Client: How does an antibody grip a surface where acidic side chains sit beside a helix bearing both hydrophobic and basic ones? My target is a ribonuclease H1 N-terminal domain-containing protein from Boletus edulis BED1.

Target sequence: MPVVTAPPVPTLLDSPVTTVKVNGQTIYRKTYKGTDFDVPKEDSEGPFYVITKGYRIGIIDNWGVASDAVTGVSGAVFCKVDTMEAALAKMLRAIDSKAAKVLEKK

Starting antibody Fv: VH: QVHLVQSGAEVKKPGASVKVSCKASGYTFTDYFAHWVRQAPGQRLEWMGWILPEFGVIRYSQKFQDRVTITRDTSASTAYMELSSLRSEDTAVYYCALEELDYGDDIIEIWGQGTMVTVSS VL: DIVMTQSPDSLAVSLGERATINCKSSQNLSRFSNSRNRLAWYQQKPGQPPKLLFYWASTRQSGVPDRFSGSGSGTDFTLTISSLQAEDVAVYYCHQRFSRSRTFGGGTKVEIK

Consultant: Every structure and every effect on binding described here is computed, not measured. HC and LC mark the binder's heavy and light chains, and numbering is sequential along each chain.

Client: What does HC L52I do in CDR-H2?

Consultant: It is expected to hurt. HC Leu52 has no lasting target contact, yet isoleucine leaves no reliable pose. Branching nearer the backbone may disturb the loop.

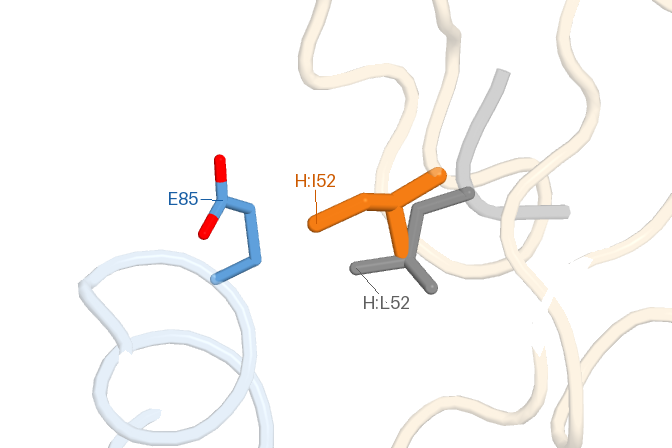
HC L52I near target Glu85, with the old side chain gray, the new one orange and target residues blue. Dashes in these pictures mark polar contacts in a single prediction; the discussion ignores those that don't recur across predictions.

Client: And LC N34S with LC S35G, in CDR-L1?

Consultant: The calculation favors the pair, making this the best design so far. Neither original residue holds the target steadily. LC Ser34 now hydrogen-bonds to target Asp82, while LC Gly35 stays out of contact. Nearby, LC Arg31 gains packing against that aspartate and LC Ser33 against target Pro47 and Lys80, though HC Phe33 leaves target Glu85. The smaller residues may let the loop settle closer. Both carry forward.

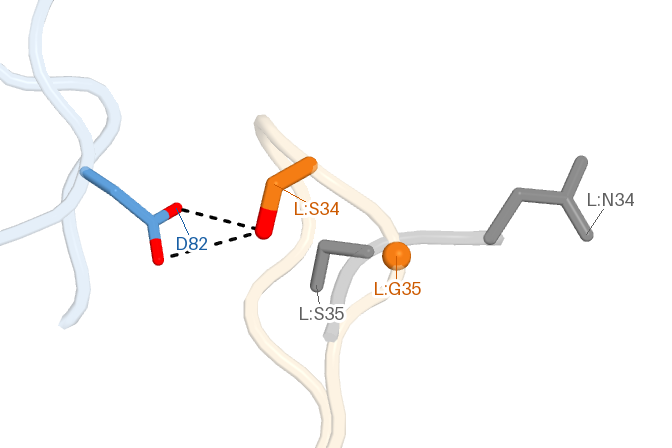
LC N34S and LC S35G with target Asp82, the old binder overlaid on the new pose.

Client: How does HC I58T fare in CDR-H2?

Consultant: It is predicted to bind much more weakly. HC Ile58 has no persistent partner on the target, and the threonine design cannot be placed confidently, so contacts do not explain this.

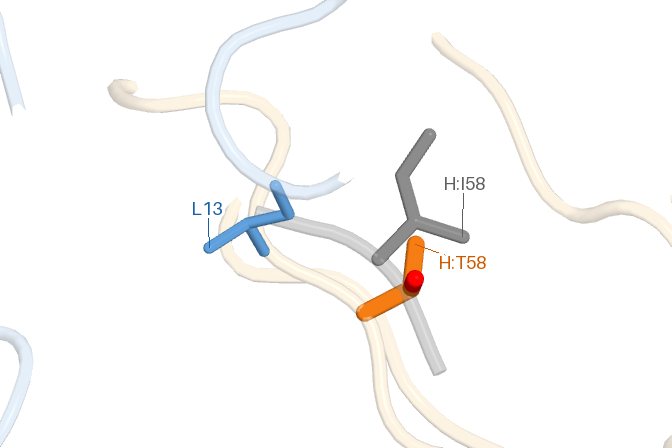
HC I58T near target Leu13.

Client: What about LC R102T in CDR-L3?

Consultant: The calculation disfavors it. LC Arg102 grazes target Glu85, whereas threonine makes no stable contact. LC Arg97 picks up a salt bridge to that glutamate, but HC Asp31 loses its bridge to target Arg93, so the cost may be partly indirect.

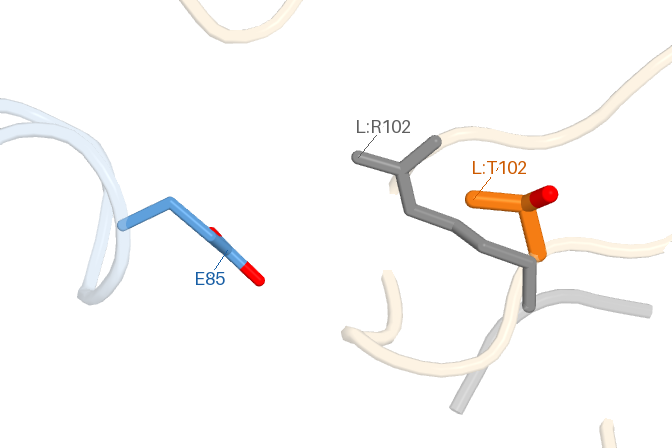
LC R102T near target Glu85.

Client: And HC V57T, in CDR-H2?

Consultant: That is expected to hurt badly. HC Val57 brushes target Leu12, Leu88 and Leu92, and with threonine no dependable pose emerges. The two are similar in shape, suggesting that a hydroxyl suits this greasy patch poorly.

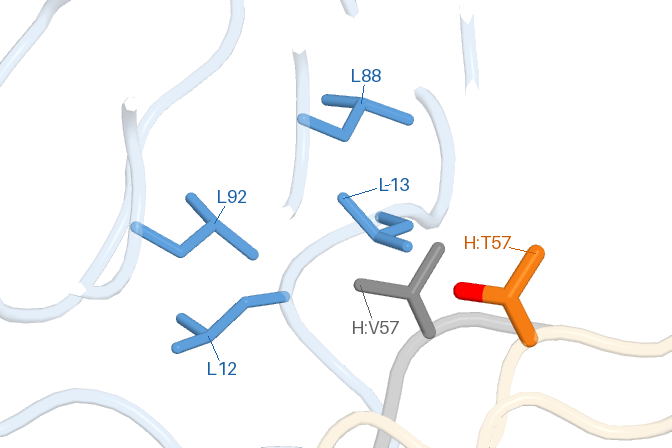
HC V57T with target Leu12, Leu13, Leu88 and Leu92.

Client: Suppose HC D102I in CDR-H3 comes with LC R31D in CDR-L1?

Consultant: This design is strongly disfavored by the calculation, and its placement is uncertain. It removes the like charge that HC Asp102 holds near target Asp82. However, it also replaces LC Arg31, which hydrogen-bonds to the backbone of target Glu45 and Asp82, with an acid they could repel. Neither replacement can be blamed alone.

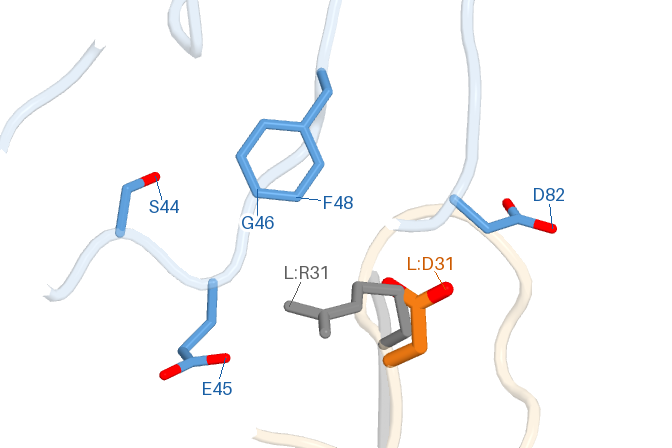
LC R31D with target Glu45 and Asp82.

Client: What happens with HC F55H in CDR-H2?

Consultant: Weaker binding is predicted. HC Phe55 rests on target Ala89, Leu92 and Arg93 in the helix. Histidine adds hydrogen bonds to target Asp96 and the Arg93 backbone but loses the alanine. Nonpolar coverage seems worth more here.

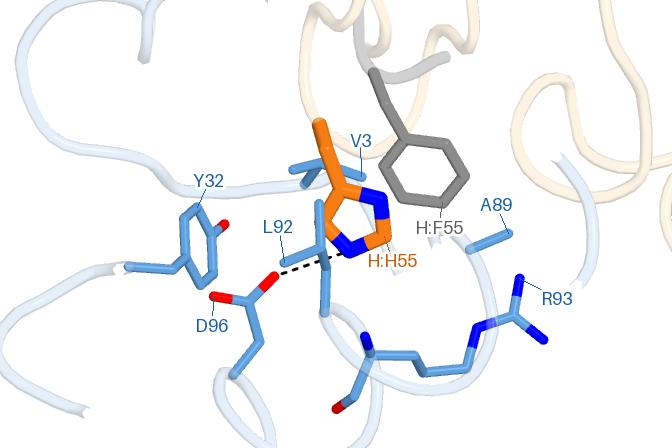
HC F55H with target Ala89, Leu92, Arg93 and Asp96.

Client: And HC I58R?

Consultant: Predicted binding is about unchanged, so isoleucine stays. Arginine adds only glancing contacts with target Thr11 and Asp14. Since it is tolerated where threonine is not, side-chain bulk may matter.

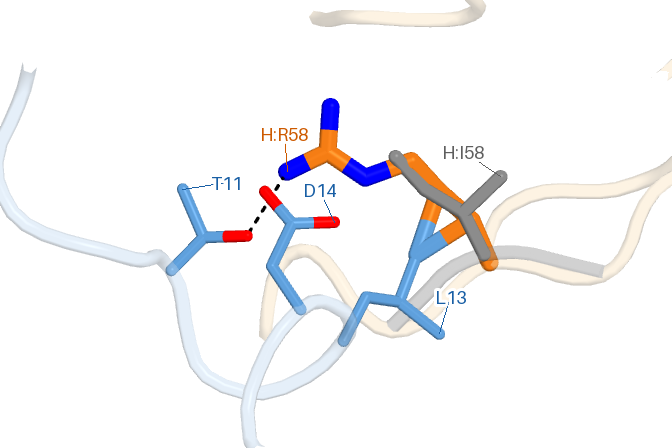
HC I58R with target Thr11, Leu13 and Asp14.

Client: How about LC R31I with LC R38V, both in CDR-L1?

Consultant: Together they are expected to hurt. LC Ile31 cannot make arginine's hydrogen bonds to the target backbone and merely skims it. LC Val38 gives up a salt bridge to target Asp82 and packing on Thr83. The pose shifts, and new HC contacts apparently fail to offset losing two positive charges beside an acidic surface.

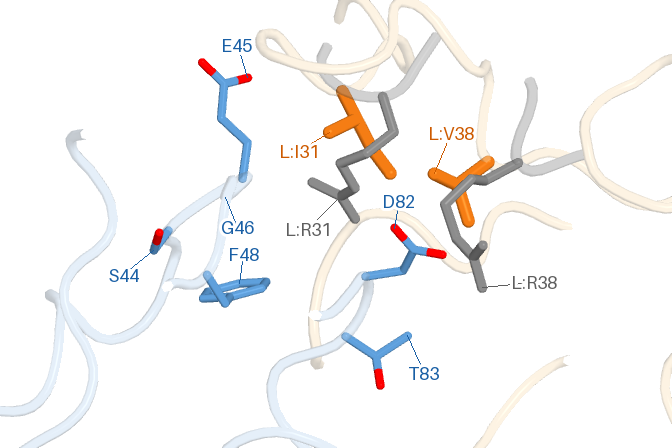
LC R31I and LC R38V with target Glu45, Asp82 and Thr83.

Client: What if HC D31G, in CDR-H1, accompanies HC F55H?

Consultant: Much weaker binding is predicted, with no trustworthy pose. Glycine cannot keep the salt bridge from HC Asp31 to target Arg93, on which HC Phe55 also rests. Histidine alone costs less, so glycine probably adds to the damage.

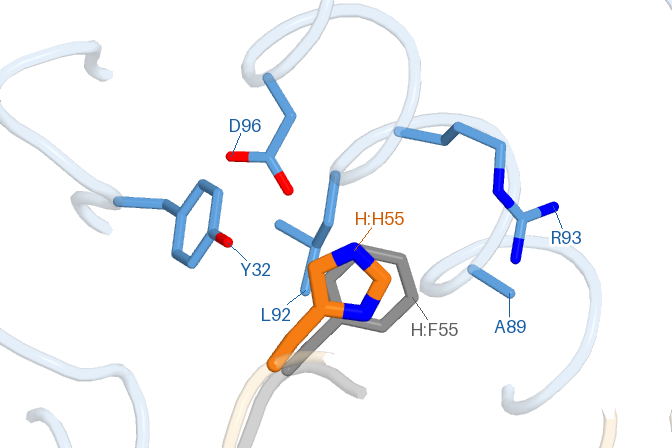
HC F55H overlaid on the earlier pose, with target Ala89, Leu92 and Arg93.

Client: And HC D102Y by itself?

Consultant: The calculation strongly disfavors it. Removing the like charge near target Asp82 sounds attractive, but the tyrosine design finds no convincing pose. HC Asp102 may support the loop's shape, or a bulky residue may not fit.

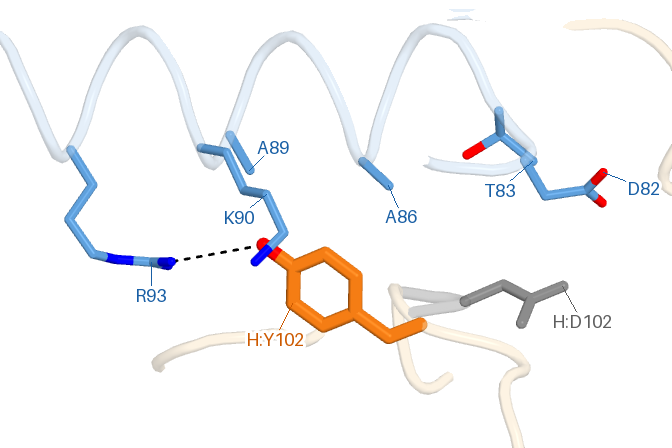
HC D102Y with target Asp82, Thr83 and Ala86.

Client: What does HC Y103W do in CDR-H3?

Consultant: It is expected to make little difference and is not kept. HC Tyr103 lies against target Ala86 and Lys90. Tryptophan preserves both contacts and adds target Ala89, so either ring seems sufficient.

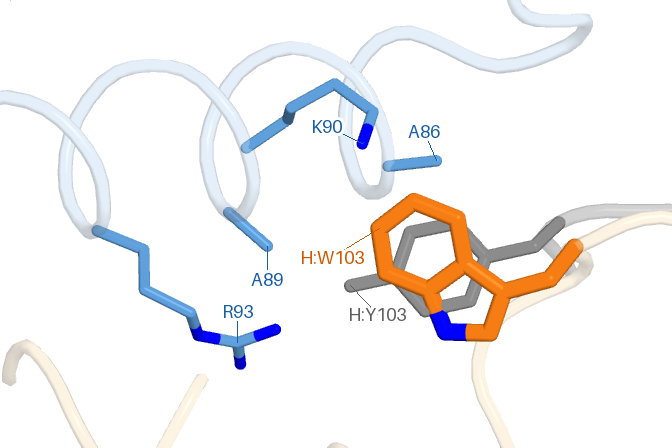
HC Y103W with target Ala86, Ala89 and Lys90.

Client: And HC Y103S?

Consultant: That design is predicted to bind more weakly. Serine loses the ring's packing on the helix, and the salt bridge from HC Asp31 to target Arg93 goes too. This position appears to need a large side chain.

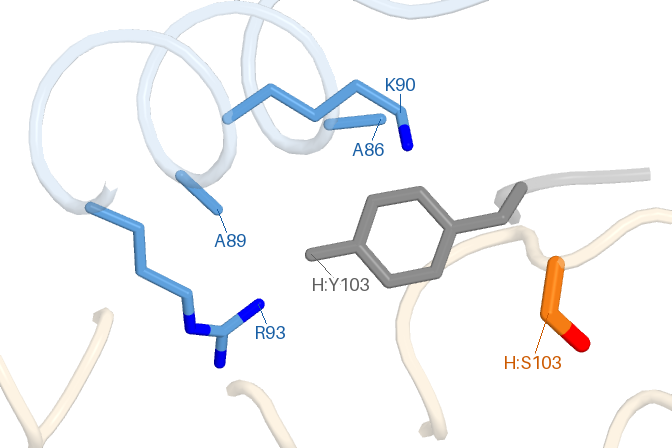
HC Y103S with target Ala86, Ala89 and Lys90.

Client: How does LC R31K compare?

Consultant: It is expected to help, and joins the best design so far. Lysine keeps arginine's hydrogen bonds to the backbone of target Glu45 and Asp82, and its packing on the latter. HC Phe33 regains target Glu85, while LC Arg100 trades packing on target Glu42 for a hydrogen bond to the Ser44 backbone. A slimmer cation may fit more comfortably.

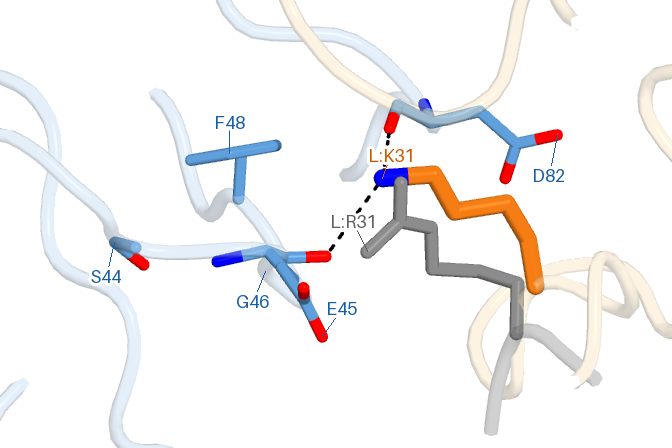
LC R31K with target Ser44, Glu45 and Asp82.

Client: What about HC F33L in CDR-H1?

Consultant: Tighter binding is predicted, so this becomes the best design so far. Leucine sits against target Glu85 just as phenylalanine does, leaving the gain unexplained by contacts.

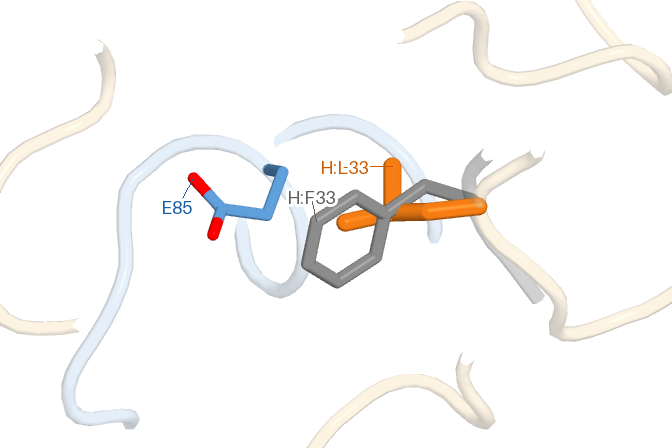
HC F33L with target Glu85.

Client: And HC D31L together with HC I107P in CDR-H3?

Consultant: They are expected to hurt considerably. HC Leu31 exchanges the salt bridge for packing on target Ala89 and Arg93. HC position 107 has no regular target contact either way, but proline could reshape its loop, where HC Tyr103 loses packing on target Ala86 and a hydrogen bond to Arg93. Either replacement could be responsible.

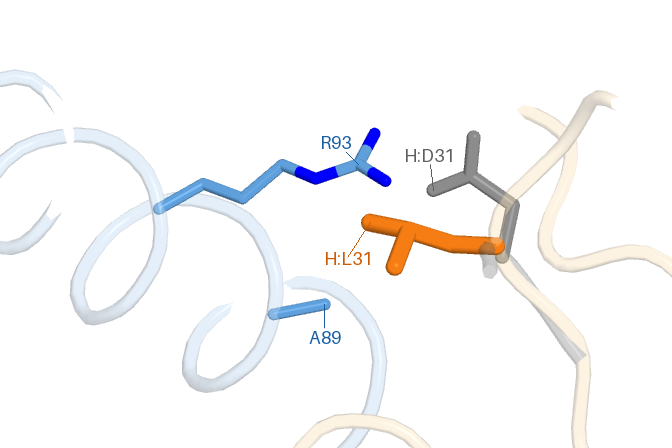
HC D31L with target Ala89 and Arg93.

Client: What does LC S34N do?

Consultant: The calculation disfavors it heavily, so serine stays. Asparagine also hydrogen-bonds to target Asp82, but LC Lys31 loses its packing there, and LC Ser33 loses a backbone hydrogen bond with target Lys80. Serine's value in this design may be the room it leaves its neighbors.

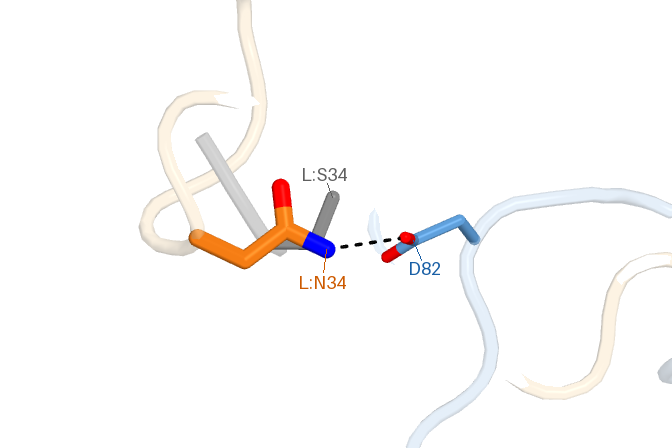
LC S34N with target Asp82.

Client: Which design is best overall?

Consultant: The one carrying HC F33L with LC R31K, N34S and S35G. It is predicted to bind much more tightly than the start, with moderate confidence in the interface.

Its sequence: VH: QVHLVQSGAEVKKPGASVKVSCKASGYTFTDYLAHWVRQAPGQRLEWMGWILPEFGVIRYSQKFQDRVTITRDTSASTAYMELSSLRSEDTAVYYCALEELDYGDDIIEIWGQGTMVTVSS VL: DIVMTQSPDSLAVSLGERATINCKSSQNLSKFSSGRNRLAWYQQKPGQPPKLLFYWASTRQSGVPDRFSGSGSGTDFTLTISSLQAEDVAVYYCHQRFSRSRTFGGGTKVEIK

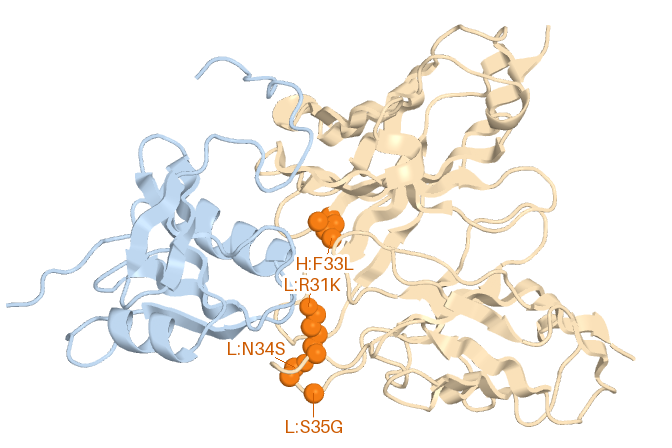
The final complex, with the target pale blue, the binder pale orange and side chains that differ from the start as orange spheres.

Client: So what does this target want from a binder?

Consultant: Around target Glu45 and Asp82, the predictions favor a cation and small hydrogen-bond donors: LC Lys31, Ser33 and Ser34. At target Glu85 they favor packing by HC Leu33 and a salt bridge from LC Arg102. Along the helix they favor aromatic rings at HC 55 and 103, with HC Asp31 and Glu54 pairing with target Arg93, and nonpolar HC Val57 beside target Leu12.

They argue against making those hydrophobic contacts polar, stripping positive charge from CDR-L1, or putting asparagine at LC 34. They also counsel care with HC Leu52, Ile58 and Asp102, which look idle or unfavorable by their contacts yet can be costly to replace.